# Side-chain swaps in a minibinder against a Brachybacterium protein

The target was the siderophore-interacting protein C-terminal domain-containing protein from Brachybacterium.

Target sequence: MIARTPRHLLIGDEQDVSLLRMVLASFPEDAVGELLLELPNPECPPIPAPDGIALRPLPRAVGAPPGVRACMALGAWIDEWVLDEHASAKGHAIFVGMAGNPFVERWCEAMLGHHPQLHLHRPWRASAPQ

Starting minibinder sequence: EEERRREIRIEIIELLSKLFNVLSFLLFLIDFDKDRDDDRVERRIDKIRKPFSENRSSFVSIASKNGDDDAIIIVITLYSAFEEKIDRFRRRR

Modelled complex:
């Protein structure tokens, strides 16, 4: 049995920056993959990560709801690395932030409905602050 | 005074929730990568567990002094879930 090194995808928006910093600090130094960060403006906060994790800012289009650009990028990534004929679901690990974003939640549910073999790790969010 | 206490409660609960989410993804990755180095696995878990425990203890002390029983219950529940997740992971190995 040959195990492949997984390619990691972490995706989130500006509200996930502190969470993503903590997740990436737990990564081994030889992790490879991408961090896709949807931002309301072109300036990107610094997020330390292993050298093999490339940070790609995703500027939010004017007037677009949060999560739209991120889900399009997530879909393209899944097409490239997971669903492509020469890729395997065993070769990926996906963290989807933006907890509580209803567009992102519905998008992820639809994606899993079409491809139930996918594993999209989504953060749990505590109850709304009281 | 009251507004400041509410802000501190929200900030701590959000931090503990983030640490819980970090743990959840870490344990998934260790299983997915089939990492069998128990010492390395435990060191990675401890990097998350230590700040969780320290922030929980500090917050419970402050909330107890302020009589904020609801906040204490939330934090204790989150800590119990955190530790149960680690215990289940260790039993699966």
């Amino acid at each position: 049995m040959i195990a492949r090194t997984p390619r990691h995808l972490l995706i989130g928006d500006e509200q996930d920056v502190s969470l993503l910093r903590m997740v990436l600090a737990s990564f081994p130094e030889d992790a490879v993959g991408e961090l896709l960060l949807e931002l309301p403006n072109p300036e990107c906060p610094p997020i330390p990560a292993p050298d093999g994790i490339a940070l790609r800012p995703l500027p939010r289009a004017v007037g677009a709801p949060p999560g739209v650009r991120a889900c399009m990028a997530l879909g393209a990534w899944i097409d490239e690395w997971v669903l492509d004929e020469h890729a395997s679901a065993k070769g990926h690990a996906i963290f989807v932030g933006m907890a509580g974003n209803p567009f992102v939640e519905r998008w992820c549910e639809a994606m899993l409905g079409h491809h139930p073999q996918l594993h999209l790790h989504r953060p749990w969010r505590a109850s709304a602050p009281q | 005074e009251e507004e400041r206490r509410r802000e501190i409660r929200i900030e701590i609960i959000e931090l503990l929730s983030k640490l819980f989410n970090v743990l959840s993804f870490l344990l998934f990755l260790i299983d997915f990568d089939k990492d069998r180095d128990d010492d390395r696995v435990e060191r990675r878990i401890d990097k998350i567990r230590k700040p969780f425990s320290e922030n929980r203890s500090s917050f419970v002390s402050i909330a107890s002094k302020n009589g904020d029983d609801d906040a204490i219950i939330i934090v204790i529940t989150l800590y119990s879930a955190f530790e149960e997740k680690i215990d289940r992971f260790r039993r699966r190995r």

All structures and binding outcomes were predicted from modelled interfaces, and none was measured.

1. The first trial made three swaps in the binder's first helix: L to K at position 15, K to F at 18 and S to H at 24. L15 and K18 had rested on target M22, with K18 also touching target L19, while K18 and S24 hydrogen-bonded to target S18 and H121, respectively. The variant was predicted to bind more loosely than the starting design, which remained the baseline. It could not be placed reliably on the target, so no contacts explained the loss.

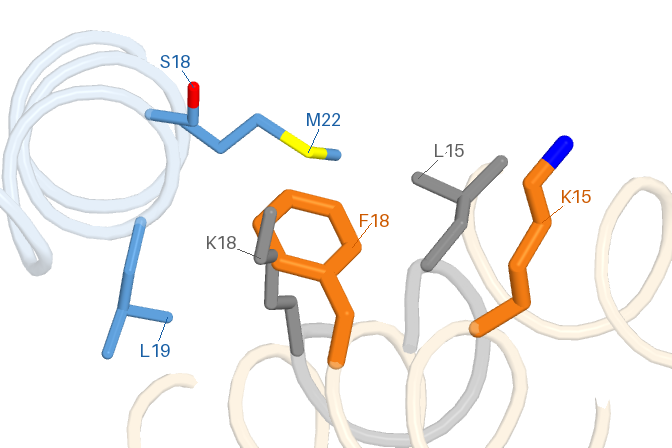
K to F at position 18 and L to K at 15 beside target S18, L19 and M22, with old side chains gray, new ones orange and target residues blue. Only one of the repeated predictions is pictured each time, with dashes for its possible hydrogen bonds; the text follows the consensus of the predictions, so the two can differ.

2. L to T at position 29 replaced a leucine that lay against target H8 and F27. The swap shifted predicted binding favorably and entered the baseline. Threonine only grazed target H8 and A93, but binder F25 and F28 both gained contact with A93. The smaller side chain may have let these neighboring rings settle closer to the target's strands.

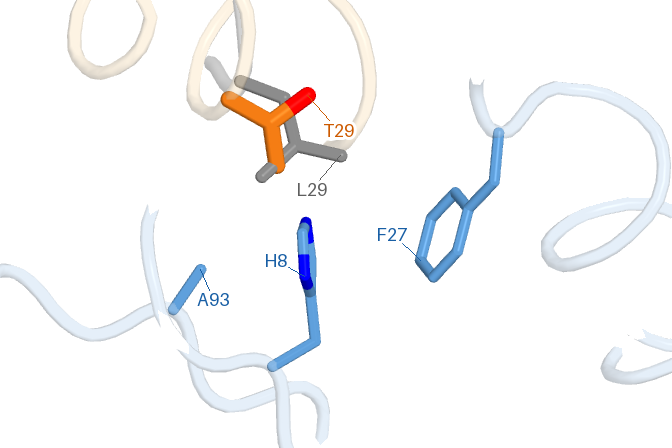
L to T at position 29, with target H8, F27 and A93.

3. This trial combined K to R at position 18, F to M at 32 and P to V at 51. K18 had contacted target S18, L19 and M22, and F32 target P6 and H92, while P51, in the second helix, had no stable partner. The modelled binder became far stickier, and all three swaps were carried forward. In a shifted pose, R18 met target L19, M32 met P6 and G91, and V51 met M22 and A25. Binder V22 moved from target M22 to L19 and F95. Removing proline may have regularized the helix while supplying a nonpolar contact, although that swap was not tested alone.

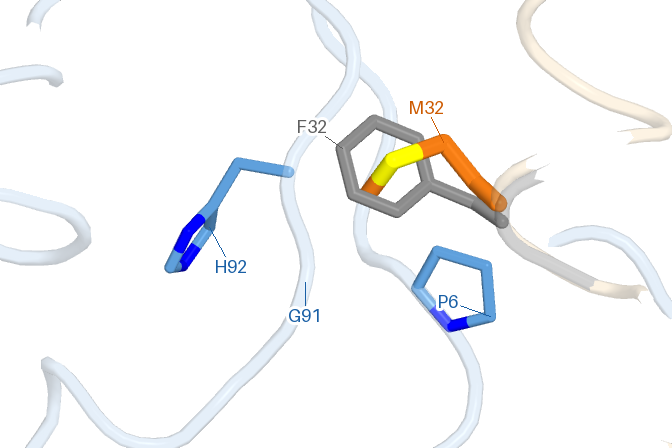
F to M at position 32, with target P6, G91 and H92.

4. Next came I to A at position 13, L to Y at 15 and N to A at 21. I13 had no lasting contact, L15 brushed target L19, and N21 sat on target P123. Together the swaps were predicted to improve binding, and they joined the baseline. Y15 lay more fully against target L19, A21 kept the proline contact, and A13 remained free. Tyrosine may have covered the leucine better, and alanine may have suited the nonpolar proline better than an amide, but their contributions could not be separated.

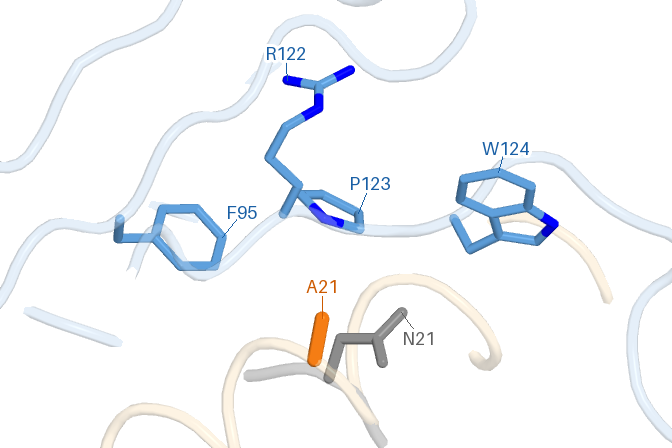
N to A at position 21, with target F95, R122, P123 and W124.

5. The swaps were E to D at position 14, S to G at 17 and F to H at 20. E14 had skimmed target A128 and S17 target W124, while F20 had no consistent partner. The computed result was essentially no change in binding, and the baseline stood. None of the new residues held a contact, suggesting that these positions lay at the margin of the interface.

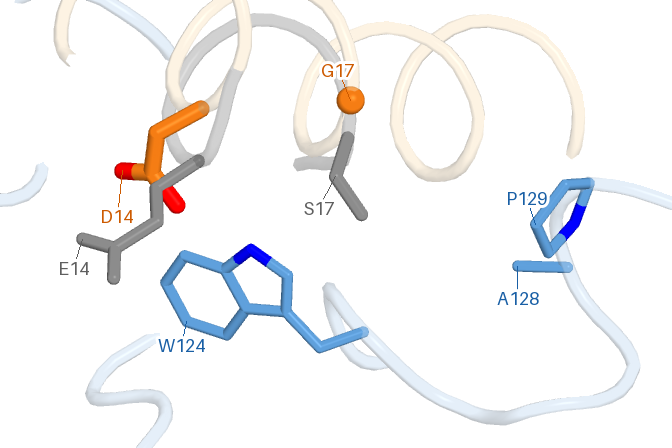
E to D at position 14 and S to G at 17, with target W124, A128 and P129.

6. F to H at position 28 altered a ring that rested on target A93, H119 and H121. Predicted binding was practically indistinguishable from that of the baseline, which was retained. H28 kept both target histidines but lost A93, and binder M32 gained target H92. A more polar ring apparently sufficed beside these histidines.

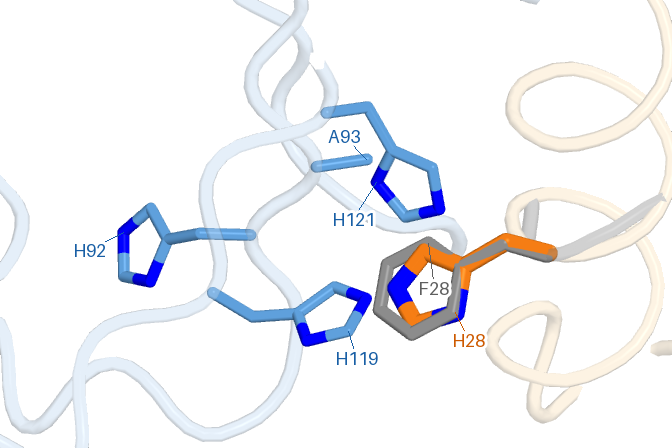
F to H at position 28, with target H92, A93, H119 and H121.

7. This trial joined A to G at position 21, L to V at 26 and R to S at 40. A21 had touched target P123, L26 had covered target V23, S26 and F27, and R40 had formed a salt bridge with target D30. Predicted binding shifted unfavorably, and the swaps were dropped. G21 made only glancing contacts, V26 reached only target S26, and S40 had no stable partner. Binder R36 took up a bridge to D30, but binder K47 lost target F27 and E29. Reduced nonpolar packing, the more flexible glycine or the loss at K47 could each have contributed.

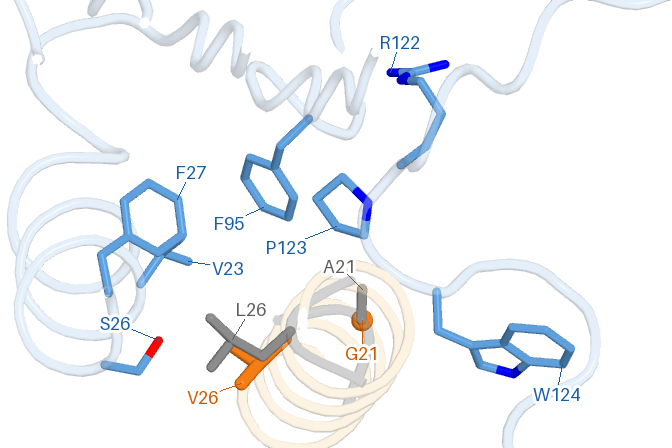
L to V at position 26 and A to G at 21, with target V23, S26, F27, F95 and P123.

8. F to Q at position 28 put a flexible amide in place of the ring against target A93, H119 and H121. The binder was predicted to be less sticky, so F28 stayed. Glutamine hydrogen-bonded to target H121 but left A93 and H119, while binder M32 and K34 added contacts nearby. Since histidine had been tolerated, a flat ring spanning both target histidines seemed more valuable than a hydrogen bond to one.

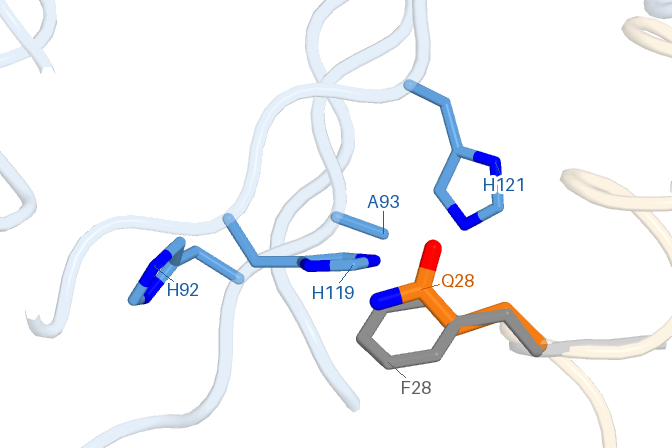
F to Q at position 28, with target H92, A93, H119 and H121.

9. The next swaps were E to L at position 14, V to I at 22 and F to D at 25. E14 had grazed target A128, V22 had met target L19, V23 and F95, and F25 had occupied a pocket of target L10, V23, F27, A93, I94, F95 and H121. The combination was predicted to impair binding severely and was discarded. No dependable pose emerged. A charge in the largely nonpolar pocket was a plausible cause, though the other swaps could have contributed.

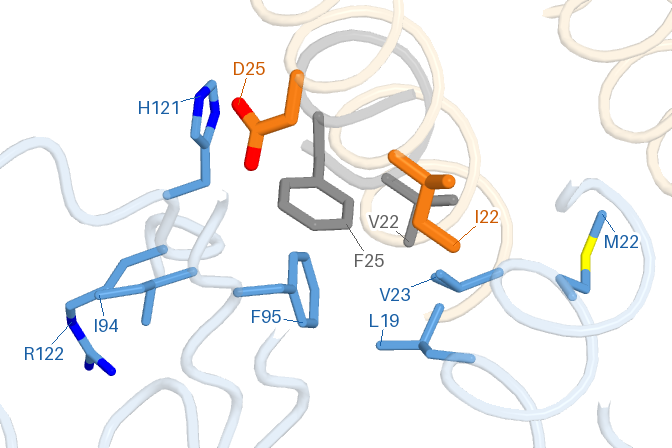
F to D at position 25 and V to I at 22, laid onto the baseline pose, with target L19, V23, I94, F95 and H121.

10. The second helix received R to E at position 40, R to N at 44 and K to M at 47. R40 had paired with target D30, and R44 had rested on target P28. K47 had touched target S26 and F27, hydrogen-bonded to the F27 backbone and formed a salt bridge with E29. Computed binding was far worse, and the baseline held. The pose moved, leaving E40 just touching target P28, N44 bonded to the backbone of target S26, and M47 against target M22 and S26. Both salt bridges were gone, suggesting that this acidic target loop favored positive partners.

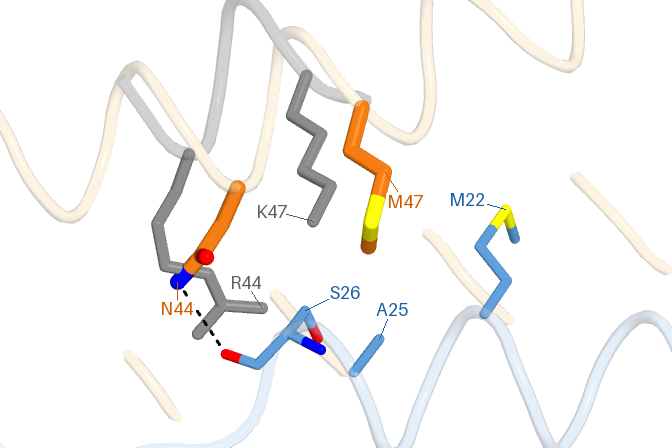
K to M at position 47 and R to N at 44, with the old binder laid onto the new pose beside target M22, A25 and S26.

11. M to L at position 32 exchanged a side chain resting on target P6. The variant was expected to bind about as tightly as the baseline and was not adopted. Leucine kept target P6 and added A93, so either medium-sized nonpolar residue appeared adequate.

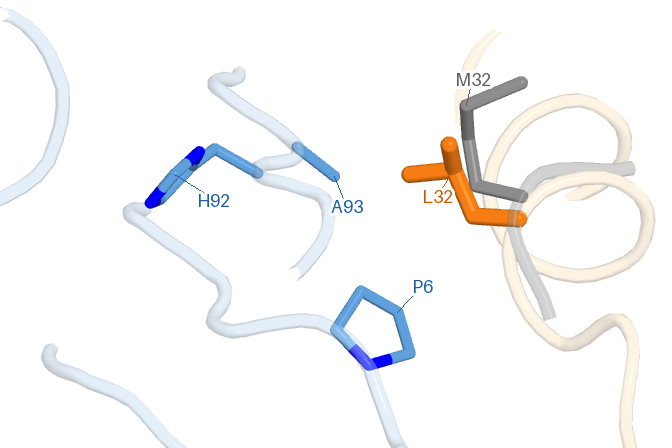
M to L at position 32, with target P6, H92 and A93.

12. R to K at position 18 restored the original residue where arginine lay against target L19 and P123. The swap left predicted binding where it was, and R18 was kept. Lysine made the same contacts, presumably through its similar hydrocarbon stem. This suggested that the gain in trial 3 owed more to position 32, position 51 or both.

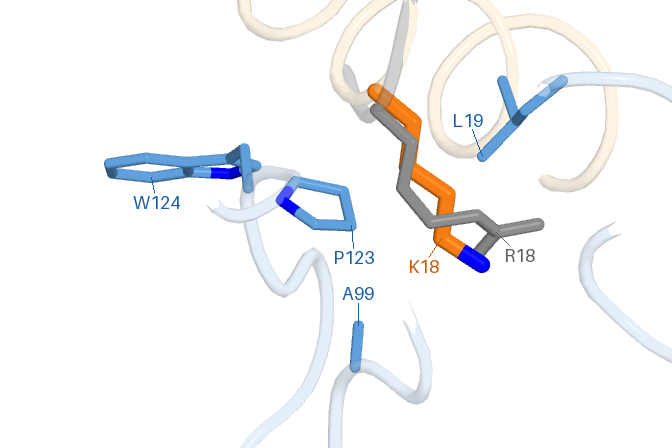
R to K at position 18, with target L19, A99, P123 and W124.

13. Aromatic residues were introduced through E to F at position 14, S to W at 17 and R to W at 44. E14 and S17 had brushed target A128 and W124, and R44 had lain on target P28. The modelled binder was no more or less sticky, leaving the baseline unchanged. F14 and W17 found no stable partners, while W44 kept target P28 and hydrogen-bonded to the S26 backbone. Added bulk seemed to offer little, and the charge at 44 appeared dispensable.

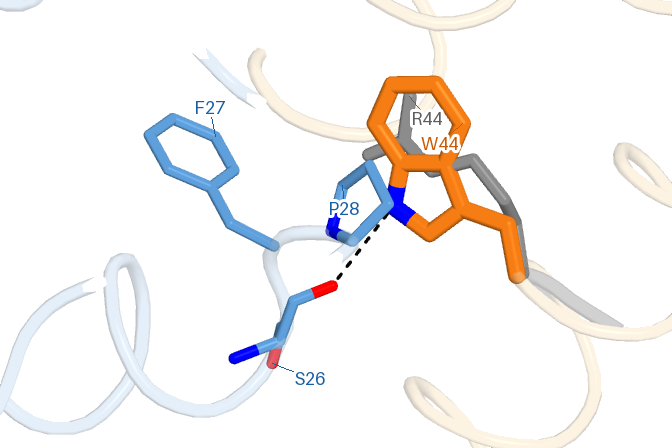
R to W at position 44, with target S26, F27 and P28.

14. This trial combined A to V at position 13, F to Y at 28 and F to L at 52. A13 had been free, F28 had met target A93, H119 and H121, and F52 had covered target M22. The swaps were predicted to weaken binding greatly and were not kept. V13 grazed target A126 and Y28 retained the old ring's partners, but L52 lost target M22, and binder K47 lost target S26 and F27. The second helix may have loosened, although a cost from the tyrosine hydroxyl could not be excluded.

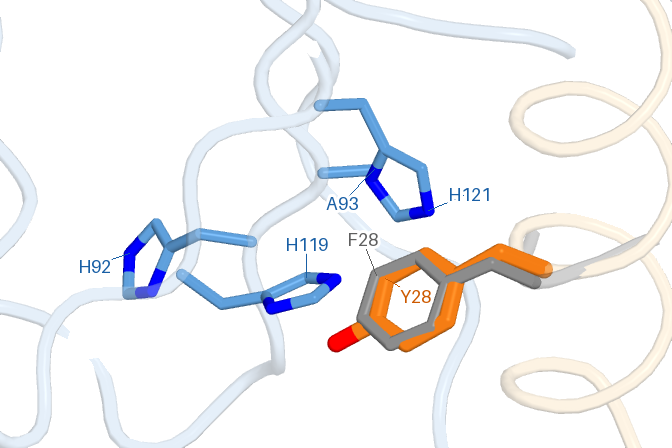
F to Y at position 28, with target H92, A93, H119 and H121.

15. F to M at position 25 changed only the residue in the pocket around target L10, F27 and F95. The predicted outcome was far worse binding, and F25 remained. Methionine kept much of the pocket, with a backbone hydrogen bond to target H121, but lost target V23 and I94. Nonpolar character alone therefore seemed insufficient, perhaps because a flexible chain could not fill the space of a broad, rigid ring.

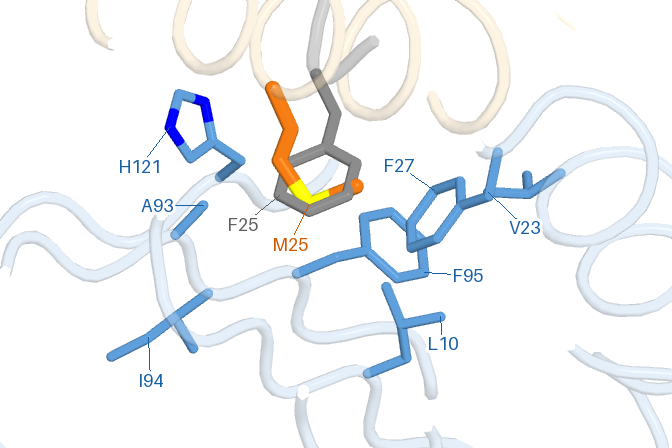
F to M at position 25, with target L10, V23, F27, A93, I94, F95 and H121.

16. The swaps were E to F at position 14, F to L at 25 and F to S at 28. E14 had skimmed target A128, F25 had filled the pocket, and F28 had lain across target A93, H119 and H121. The variant was predicted to bind far more loosely than the baseline and was set aside. It had no reliable pose to interpret. Because F14 had been tolerated in trial 13, losing one or both rings was the likelier cause.

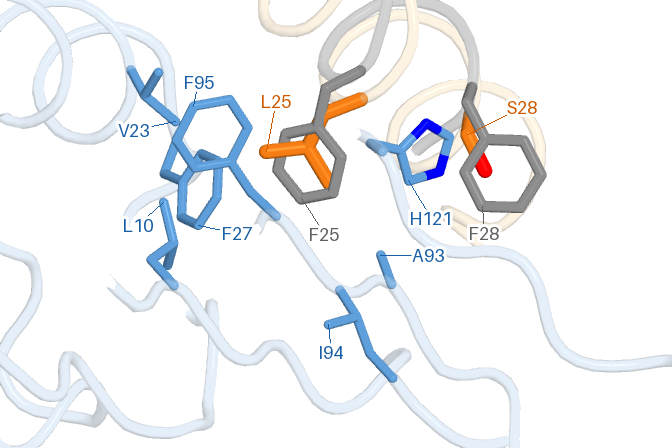
F to L at position 25 and F to S at 28, with target L10, V23, F27, A93, I94, F95 and H121.

The best design was the baseline reached in trial 4, carrying A13, Y15, R18, A21, T29, M32 and V51. It was predicted to bind far better than the starting design, through a confidently modelled interface.

Final sequence: EEERRREIRIEIAEYLSRLFAVLSFLLFTIDMDKDRDDDRVERRIDKIRKVFSENRSSFVSIASKNGDDDAIIIVITLYSAFEEKIDRFRRRR

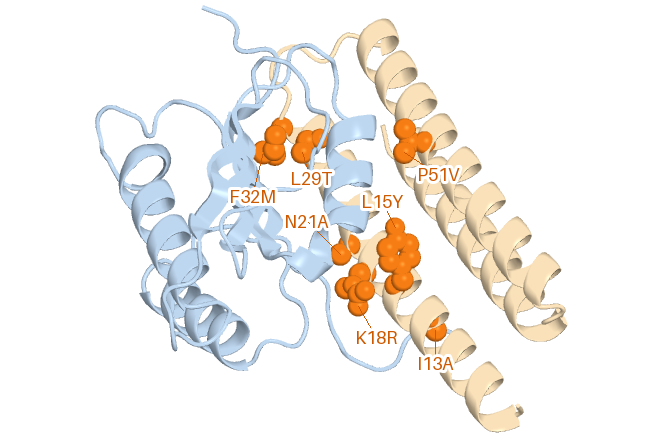
The final complex, with the target pale blue, the binder pale orange and side chains differing from the start as orange spheres.

The predictions favored a binder anchored by phenylalanine at 25, flanked by nonpolar V22 and L26, with phenylalanine or histidine at 28 against target H119 and H121. Threonine was preferred to leucine at 29. Methionine or leucine served at 32, and arginine or lysine at 18. Y15 on target L19, A21 on target P123, and V51 and F52 on target M22 belonged to the favored arrangement, as did positive R40 and K47 facing target D30 and E29, although the evidence for these came from combined swaps. The predictions disfavored methionine at 25 and glutamine at 28, along with combinations that removed the ring at 25, shortened 26 or 52, or stripped positive charge from 40 and 47. Extra bulk at 14 and 17 brought no predicted benefit.